Student: What is the starting design, and how does it sit on its target, an archaeal beta-phosphoglucomutase?

Target: MYEDIAVIFDMDGVLADTGPIHFESWKKMATQDAGVEFTREFFEKTFGQQTIPITKKLLGSKVSEHRIKNLADLKEEYYREMVADELEPLPGVIDLIINLKKKKFKLAVGSSGPRKNVELLLNSLHIQNHFDIVIAAEDIEKGKPAPDVFLHVANSINIPPKNCLVIEDAPVGIEAAKRAGMKTIALTTTHNKEELKEADLIIENLTEVNVQKILKILKK

Starting minibinder: QRTLSELIRELRRLIRKARRVRSHIRAYKKFPIPGDEEWEKELREYKEEYRKVLREIEEAIEKIRKQ

Structure prediction before any mutation:
Amino acid sequence: MYEDIAVIFDMDGVLADTGPIHFESWKKMATQDAGVEFTREFFEKTFGQQTIPITKKLLGSKVSEHRIKNLADLKEEYYREMVADELEPLPGVIDLIINLKKKKFKLAVGSSGPRKNVELLLNSLHIQNHFDIVIAAEDIEKGKPAPDVFLHVANSINIPPKNCLVIEDAPVGIEAAKRAGMKTIALTTTHNKEELKEADLIIENLTEVNVQKILKILKK
Amino acid sequence: QRTLSELIRELRRLIRKARRVRSHIRAYKKFPIPGDEEWEKELREYKEEYRKVLREIEEAIEKIRKQ
């Protein structure tokens, strides 16, 4: 069995495609609470930035900082409500996690997201109990592309980085894993293959992954 | 009381939940550990949750029929 190998999952774009839920939560706040239009074009140009800066861009400079914060908080509340109602796992996620659990791999989540969002997503997908450790934004000093999140996982489960595989969908996450000395599988959920070219394997979804591919990437 | 659209949204949510729970049941059966008490316990728990969600779906359908 493979108790000396870790598979570390990013959350957004890896366990579930949260981008559409983010879009709908922004659209709801913008139209219902702020009385402004929210377009696909605006979303595409701003997605990936932090919530407060996006809210400022949406509403303009004449809106108080207090109202900006309140509307940003409201958008995140809508996001969490929608995750609870609408979330679906990405293809192959459940099968891979259960197969790896059967084979006694160590399983972890390494996310840049707030712990509240991470825990909600894992509970909504009924997978929270399958992970040996869950690392969220509050657990680390420096976010991706710094390696902190992935090194924190490796240290906590006592597995050397060379025996860790990171599954990611973003260039900053791939860079973080490489800086941590770890192998990577990249999913094309939000970024194209060219943007992800530094990954050790690039695939569309996790139905393309099995134990044999993981062992091959790790040279076991 | 709740509108028809709210009742239909709740039914859709329950159907999605049922699919997620069923996916776990299928995965446990696809990757079995025969004789492992914890594995068998976890599978039983998912089966119980699935039955519970199916009952909730039946109740939601009945509420819609009453509209």
């Amino acid at each position: 069995m493979y108790e000396d190998i870790a598979v570390i999952f990013d959350m957004d774009g890896v366990l579930a495609d949260t981008g559409p839920i983010h879009f709908e939560s922004w659209k709801k706040m913008a139209t219902q609470d702020a009385g402004v239009e929210f377009t696909r074009e605006f979303f595409e140009k701003t997605f990936g930035q932090q919530t407060i800066p996006i809210t400022k861009k949406l509403l303009g400079s004449k809106v108080s900082e207090h109202r900006i914060k309140n509307l940003a908080d409201l958008k995140e509340e809508y996001y969490r409500e929608m995750v609870a109602d609408e979330l679906e796992p990405l293809p192959g996620v459940i099968d891979l996690i259960i197969n790896l659990k059967k084979k006694k791999f160590k399983l972890a989540v390494g996310s840049s997201g707030p712990r509240k969002n991470v825990e909600l997503l894992l509970n909504s997908l009924h997978i929270q109990n399958h992970f040996d450790i869950v690392i969220a934004a509050e657990d680390i000093e420096k976010g991706k592309p710094a390696p902190d999140v992935f090194l924190h996982v490796a240290n906590s489960i006592n597995i050397p980085p060379k025996n860790c595989l990171v599954i990611e969908d973003a260039p900053v996450g791939i860079e973080a894993a490489k800086r941590a000395g770890m192998k990577t599988i990249a999913l094309t959920t939000t970024h194209n293959k060219e943007e992800l070219k530094e990954a050790d394997l690039i695939i569309e979804n996790l139905t393309e992954v099995n134990v044999q591919k993981i062992l091959k990437i790790l040279k076991k | 009381q709740r509108t028809l659209s709210e009742l239909i949204r709740e039914l859709r949510r329950l159907i999605r939940k049922a699919r997620r729970v069923r996916s776990h049941i299928r995965a446990y059966k696809k990757f079995p550990i025969p004789g492992d008490e914890e594995w068998e316990k976890e599978l039983r728990e998912y089966k119980e949750e699935y039955r519970k969600v199916l009952r909730e779906i039946e109740e939601a359908i009945e509420k819609i029929r009453k509209q």

Tutor: All structures and outcomes here are computed predictions, not measurements. The binder's first helix runs from the target's acidic loop around D85 across its hydrophobic I94 and I98. The binder's loop and second helix reach the target's K101, K102 and H130. This design is our first reference, the best so far against which each mutant is compared.

Student: What about Y to R at position 28, in the first helix? The tyrosine lies against the target's I98 and H130 and hydrogen-bonds to its K101.

Tutor: That is a large predicted loss, with no reliable placement of the binder. Arginine probably suits neither the hydrophobic surface nor the positive lysine nearby.

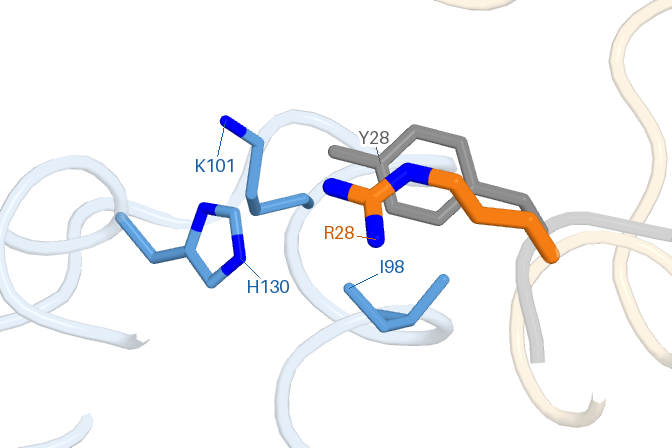
Y to R at position 28, with the old side chain gray, the new one orange, and the target's I98, K101 and H130 blue. These views use one predicted model apiece and draw its polar contacts as dashes; the text follows the consensus of the predictions, so the two can differ.

Student: And E to K at position 42, in the second helix? The glutamate forms a salt bridge with the target's K101.

Tutor: It comes out far behind in the prediction, and its pose is uncertain. The substitution likely turns attraction into repulsion.

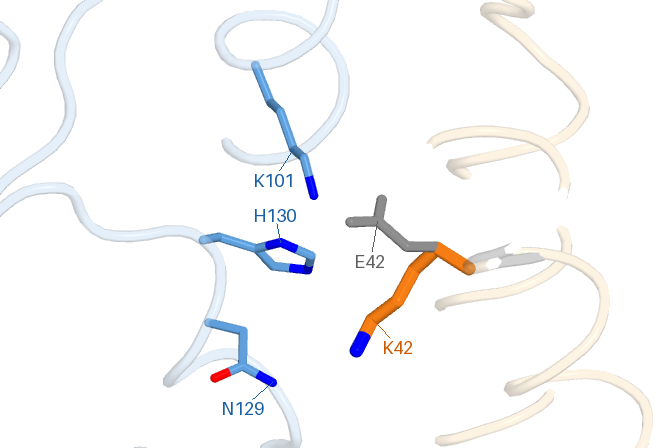
E to K at position 42, overlaid on the reference pose near the target's K101, N129 and H130.

Student: Suppose we combine R to Q at position 16, A to L at position 27 and I to A at position 33. The old residues touch the target's acidic loop, I98 and K102, respectively.

Tutor: The result is a predicted loss. Without a dependable pose or separate mutants, no one substitution can be blamed.

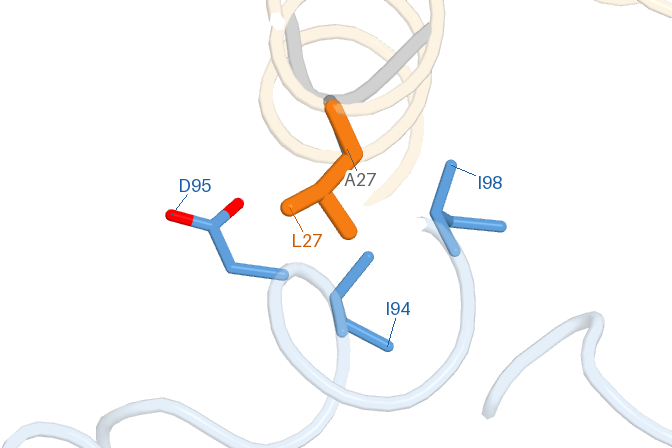
A to L at position 27, overlaid on the reference pose near the target's I94, D95 and I98.

Student: What about R to D at position 26? This first-helix arginine has no lasting contact with the target.

Tutor: It gives a large predicted gain and becomes the reference. The aspartate makes no steady contact either, so contacts don't explain the result.

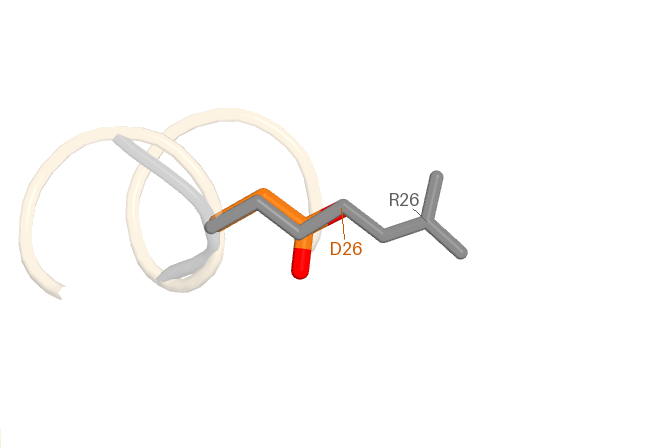
R to D at position 26, with no target residue close enough to draw.

Student: How about R to K at position 19 with Y to L at position 28? In the reference, the arginine pairs with the target's E88, and the tyrosine meets its I98 and K101.

Tutor: This mutant comes out behind in the prediction. Leucine still touches the target's I98, but the salt bridge and hydrogen bond disappear. The binder's W39 also loses the target's I98 and K101, and the binder's R20 loses the target's P89. Either substitution could be responsible.

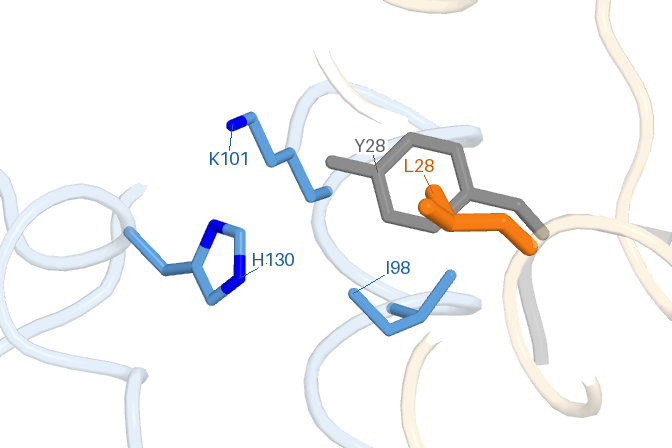
Y to L at position 28, beside the target's I98, K101 and H130.

Student: And R to W at position 20 with A to V at position 27? The arginine hydrogen-bonds to the target backbone at L87 and S124, while the alanine rests on the target's I98.

Tutor: A large predicted loss follows, leaving no trustworthy pose. Added bulk at either site may be hard to accommodate.

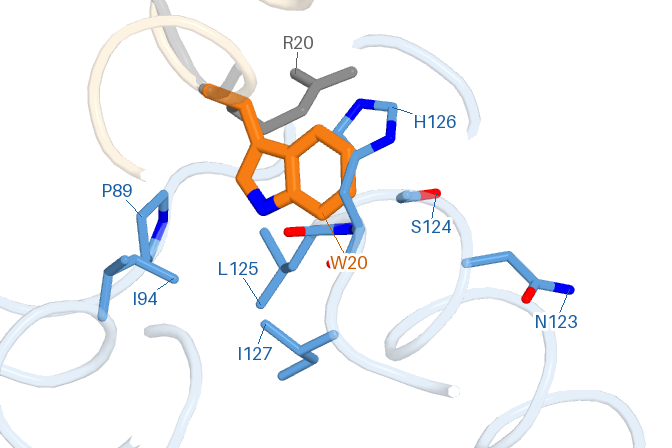
R to W at position 20, overlaid on the reference pose near the target's P89, S124 and L125.

Student: What does A to R at position 27 do alone, replacing that alanine against the target's I98?

Tutor: It falls far behind in the prediction, with no settled placement. A long, charged side chain probably fits poorly into this close hydrophobic contact.

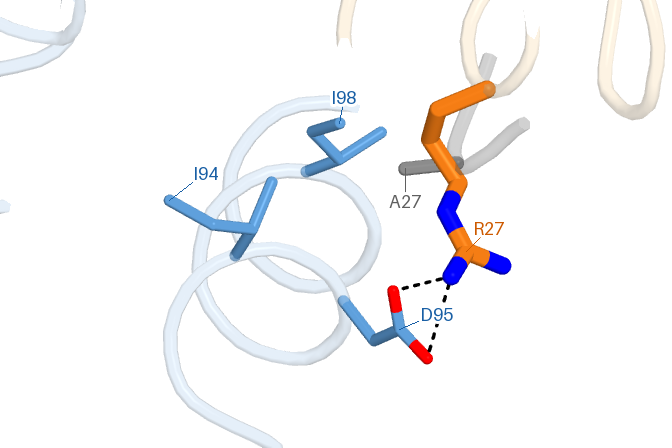
A to R at position 27, beside the target's I94, D95 and I98.

Student: And Y to G at position 28, where the tyrosine meets the target's I98 and K101?

Tutor: The predicted loss is large and the pose unresolved. Glycine offers neither the ring's packing nor its hydroxyl, and may also loosen the helix.

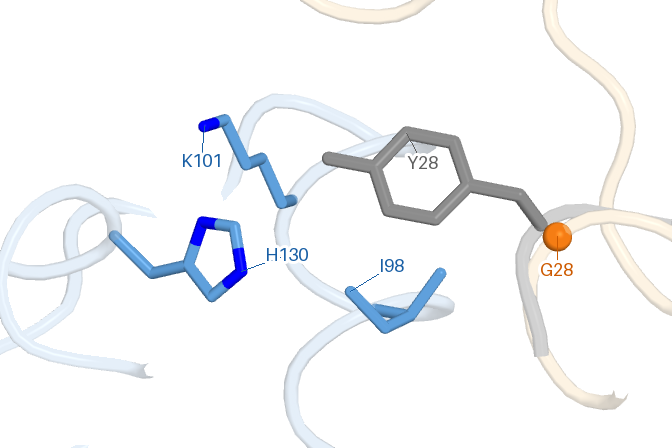
Y to G at position 28, beside the target's I98, K101 and H130.

Student: What about R to S at position 20? Besides its backbone hydrogen bonds, the arginine leans on the target's P89.

Tutor: The prediction is essentially unchanged, so the reference keeps arginine. Serine only grazes the target's S124, L125 and H126, suggesting those hydrogen bonds are dispensable in this design.

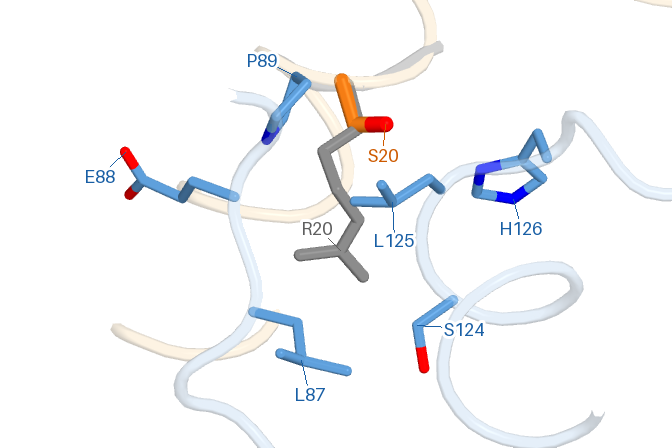
R to S at position 20, beside the target's L87, P89 and S124.

Student: Take I to L at position 33 with L to G at position 43. The loop isoleucine touches the target's K102, and the second-helix leucine has no steady target contact.

Tutor: The pair comes out ahead in the prediction, and both substitutions enter the reference. The new leucine only brushes the target's K102, glycine makes no steady contact, and the binder's Y28 loses its hydrogen bond to the target's K101. These contacts don't account for the gain.

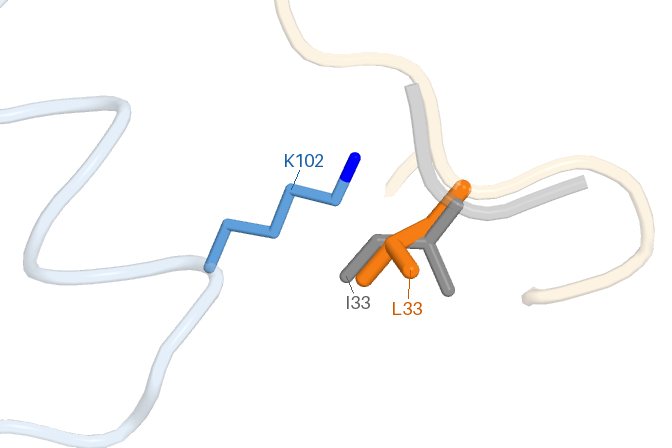
I to L at position 33, beside the target's K102.

Student: What of R to G at position 16, S to A at position 23 and H to L at position 24? The arginine meets the target's D85 and E86, and the serine its I94. The histidine touches the target's I94 and H126 and hydrogen-bonds to its L125 backbone.

Tutor: Together they bring a predicted gain, and all three carry forward. Glycine scarcely reaches the target, alanine keeps the serine's contact, and leucine spans the target's I94, I98 and H126. The binder's R20 gains a salt bridge with the target's E88. Better hydrophobic coverage is a plausible reason, though no substitution is isolated.

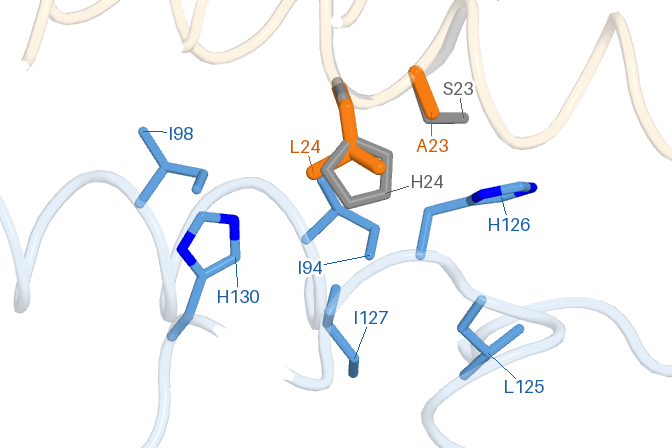
H to L at position 24 and S to A at position 23, beside the target's I94, I98 and H126.

Student: Consider L to E at position 24, L to F at position 33 and E to N at position 42. The old residues cover that hydrophobic patch, skim the target's K102 and pair with its K101, respectively.

Tutor: This mutant lands far behind in the prediction, without a reliable pose. Burying a charge and removing a salt bridge could both contribute, and the phenylalanine's effect cannot be separated.

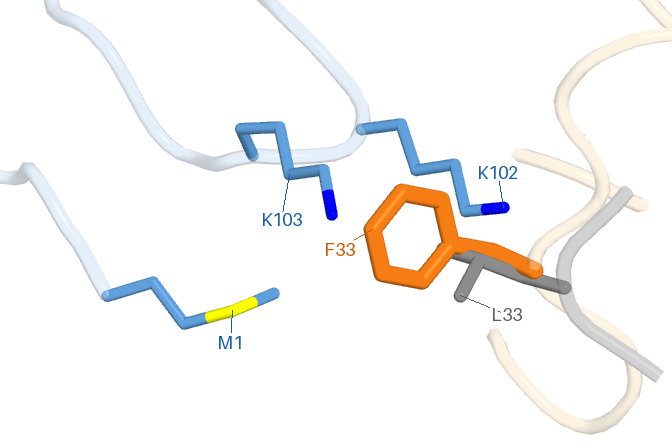
L to F at position 33, overlaid on the reference pose near the target's M1, K102 and K103.

Student: And R to H at position 13, R to D at position 20 and F to I at position 31? Both arginines pair with the target's D85, the second also with its E88. The phenylalanine lies over the target's D95, I98 and N99.

Tutor: They produce a large predicted loss and an uncertain placement. The acidic loop may repel aspartate, although the other substitutions could matter too.

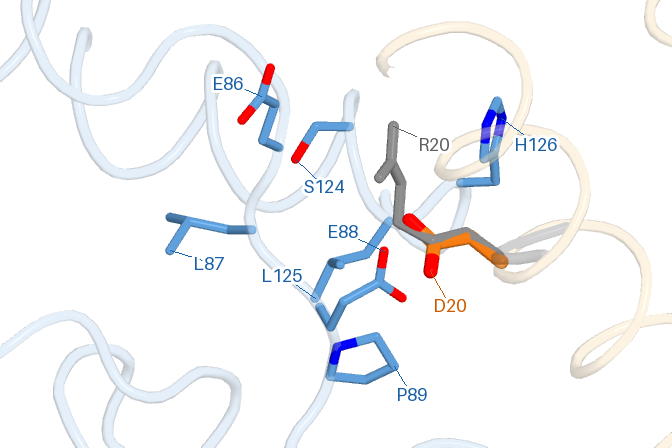
R to D at position 20, overlaid on the reference pose near the target's E86, L87 and E88.

Student: What about R to F at position 20 alone? Alongside those salt bridges, the arginine hydrogen-bonds to the target backbone at D85, L87 and S124.

Tutor: It comes out far behind in the prediction. Phenylalanine nestles against the target's L87, P89, S124 and L125, and the binder's R9 now touches the target's D85, but position 20 loses its polar bonds. Since serine is tolerated in an earlier reference, the ring's shape may be the problem, or arginine may matter more now that it forms salt bridges.

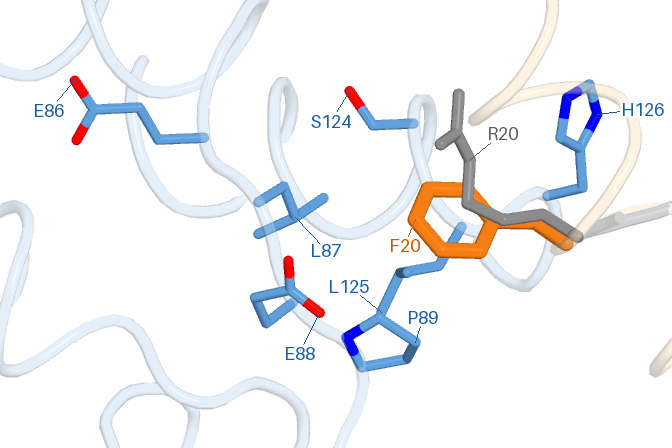
R to F at position 20, beside the target's L87, P89, S124 and L125.

Student: And R to F at position 20 together with A to Y at position 27 and W to D at position 39? The arginine holds the acidic loop, the alanine meets the target's I98, and the tryptophan lies against its I98, K101 and K102.

Tutor: That is a large predicted loss, with no dependable pose. The phenylalanine alone is already costly, and crowding at position 27 or losing the tryptophan's packing may contribute.

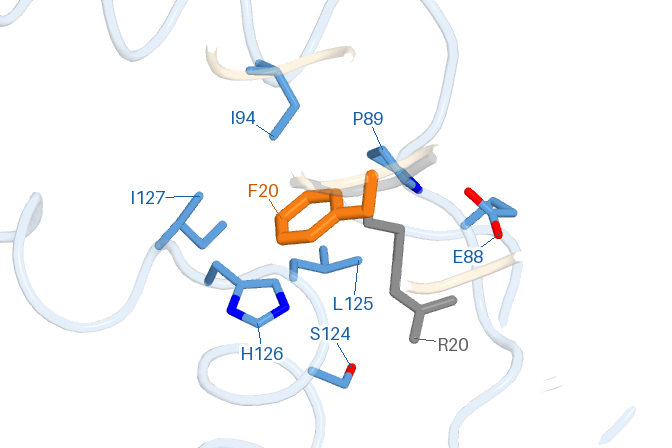
R to F at position 20, overlaid on the reference pose near the target's E88, P89 and S124.

Student: Which design is best overall?

Tutor: The current reference, which comes out far ahead of the start in the prediction. It carries G16, A23, L24, D26, L33 and G43.

Final design: QRTLSELIRELRRLIGKARRVRALIDAYKKFPLPGDEEWEKEGREYKEEYRKVLREIEEAIEKIRKQ

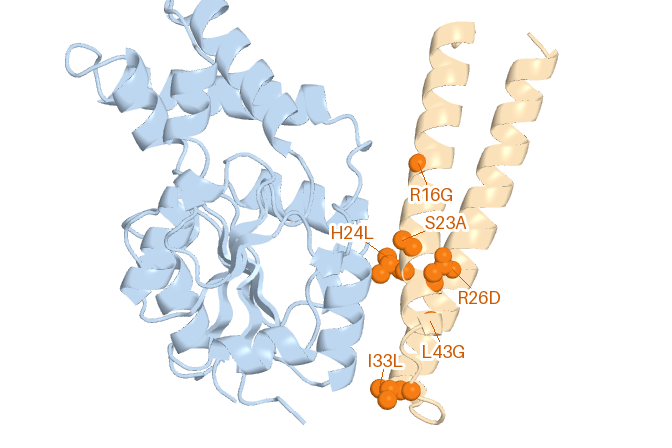
The final complex, with the target pale blue, the binder pale orange and the side chains that differ from the start as orange spheres.

Student: So what does this target want from a binder?

Tutor: The predictions favor a hydrophobic center flanked by complementary charges. The binder's A23, L24 and A27 cover the target's I94 and I98, supported by aromatic Y28, F31 and W39 on the binder. Arginines at binder positions 12, 13, 19 and 20 pair with the target's D85, E86 and E88. The binder's K30 and E42 pair with the target's D95 and K101, while the binder's Y46 hydrogen-bonds to the target's H126 backbone and H130. Several of these roles rest on modelled contacts alone.

The single substitutions favor keeping tyrosine at 28, a small residue at 27 and an acid at 42. They argue against positive charge at those three positions and against an aromatic ring at 20. The predictions also favor aspartate over arginine at 26, so positions without direct contacts deserve attention too.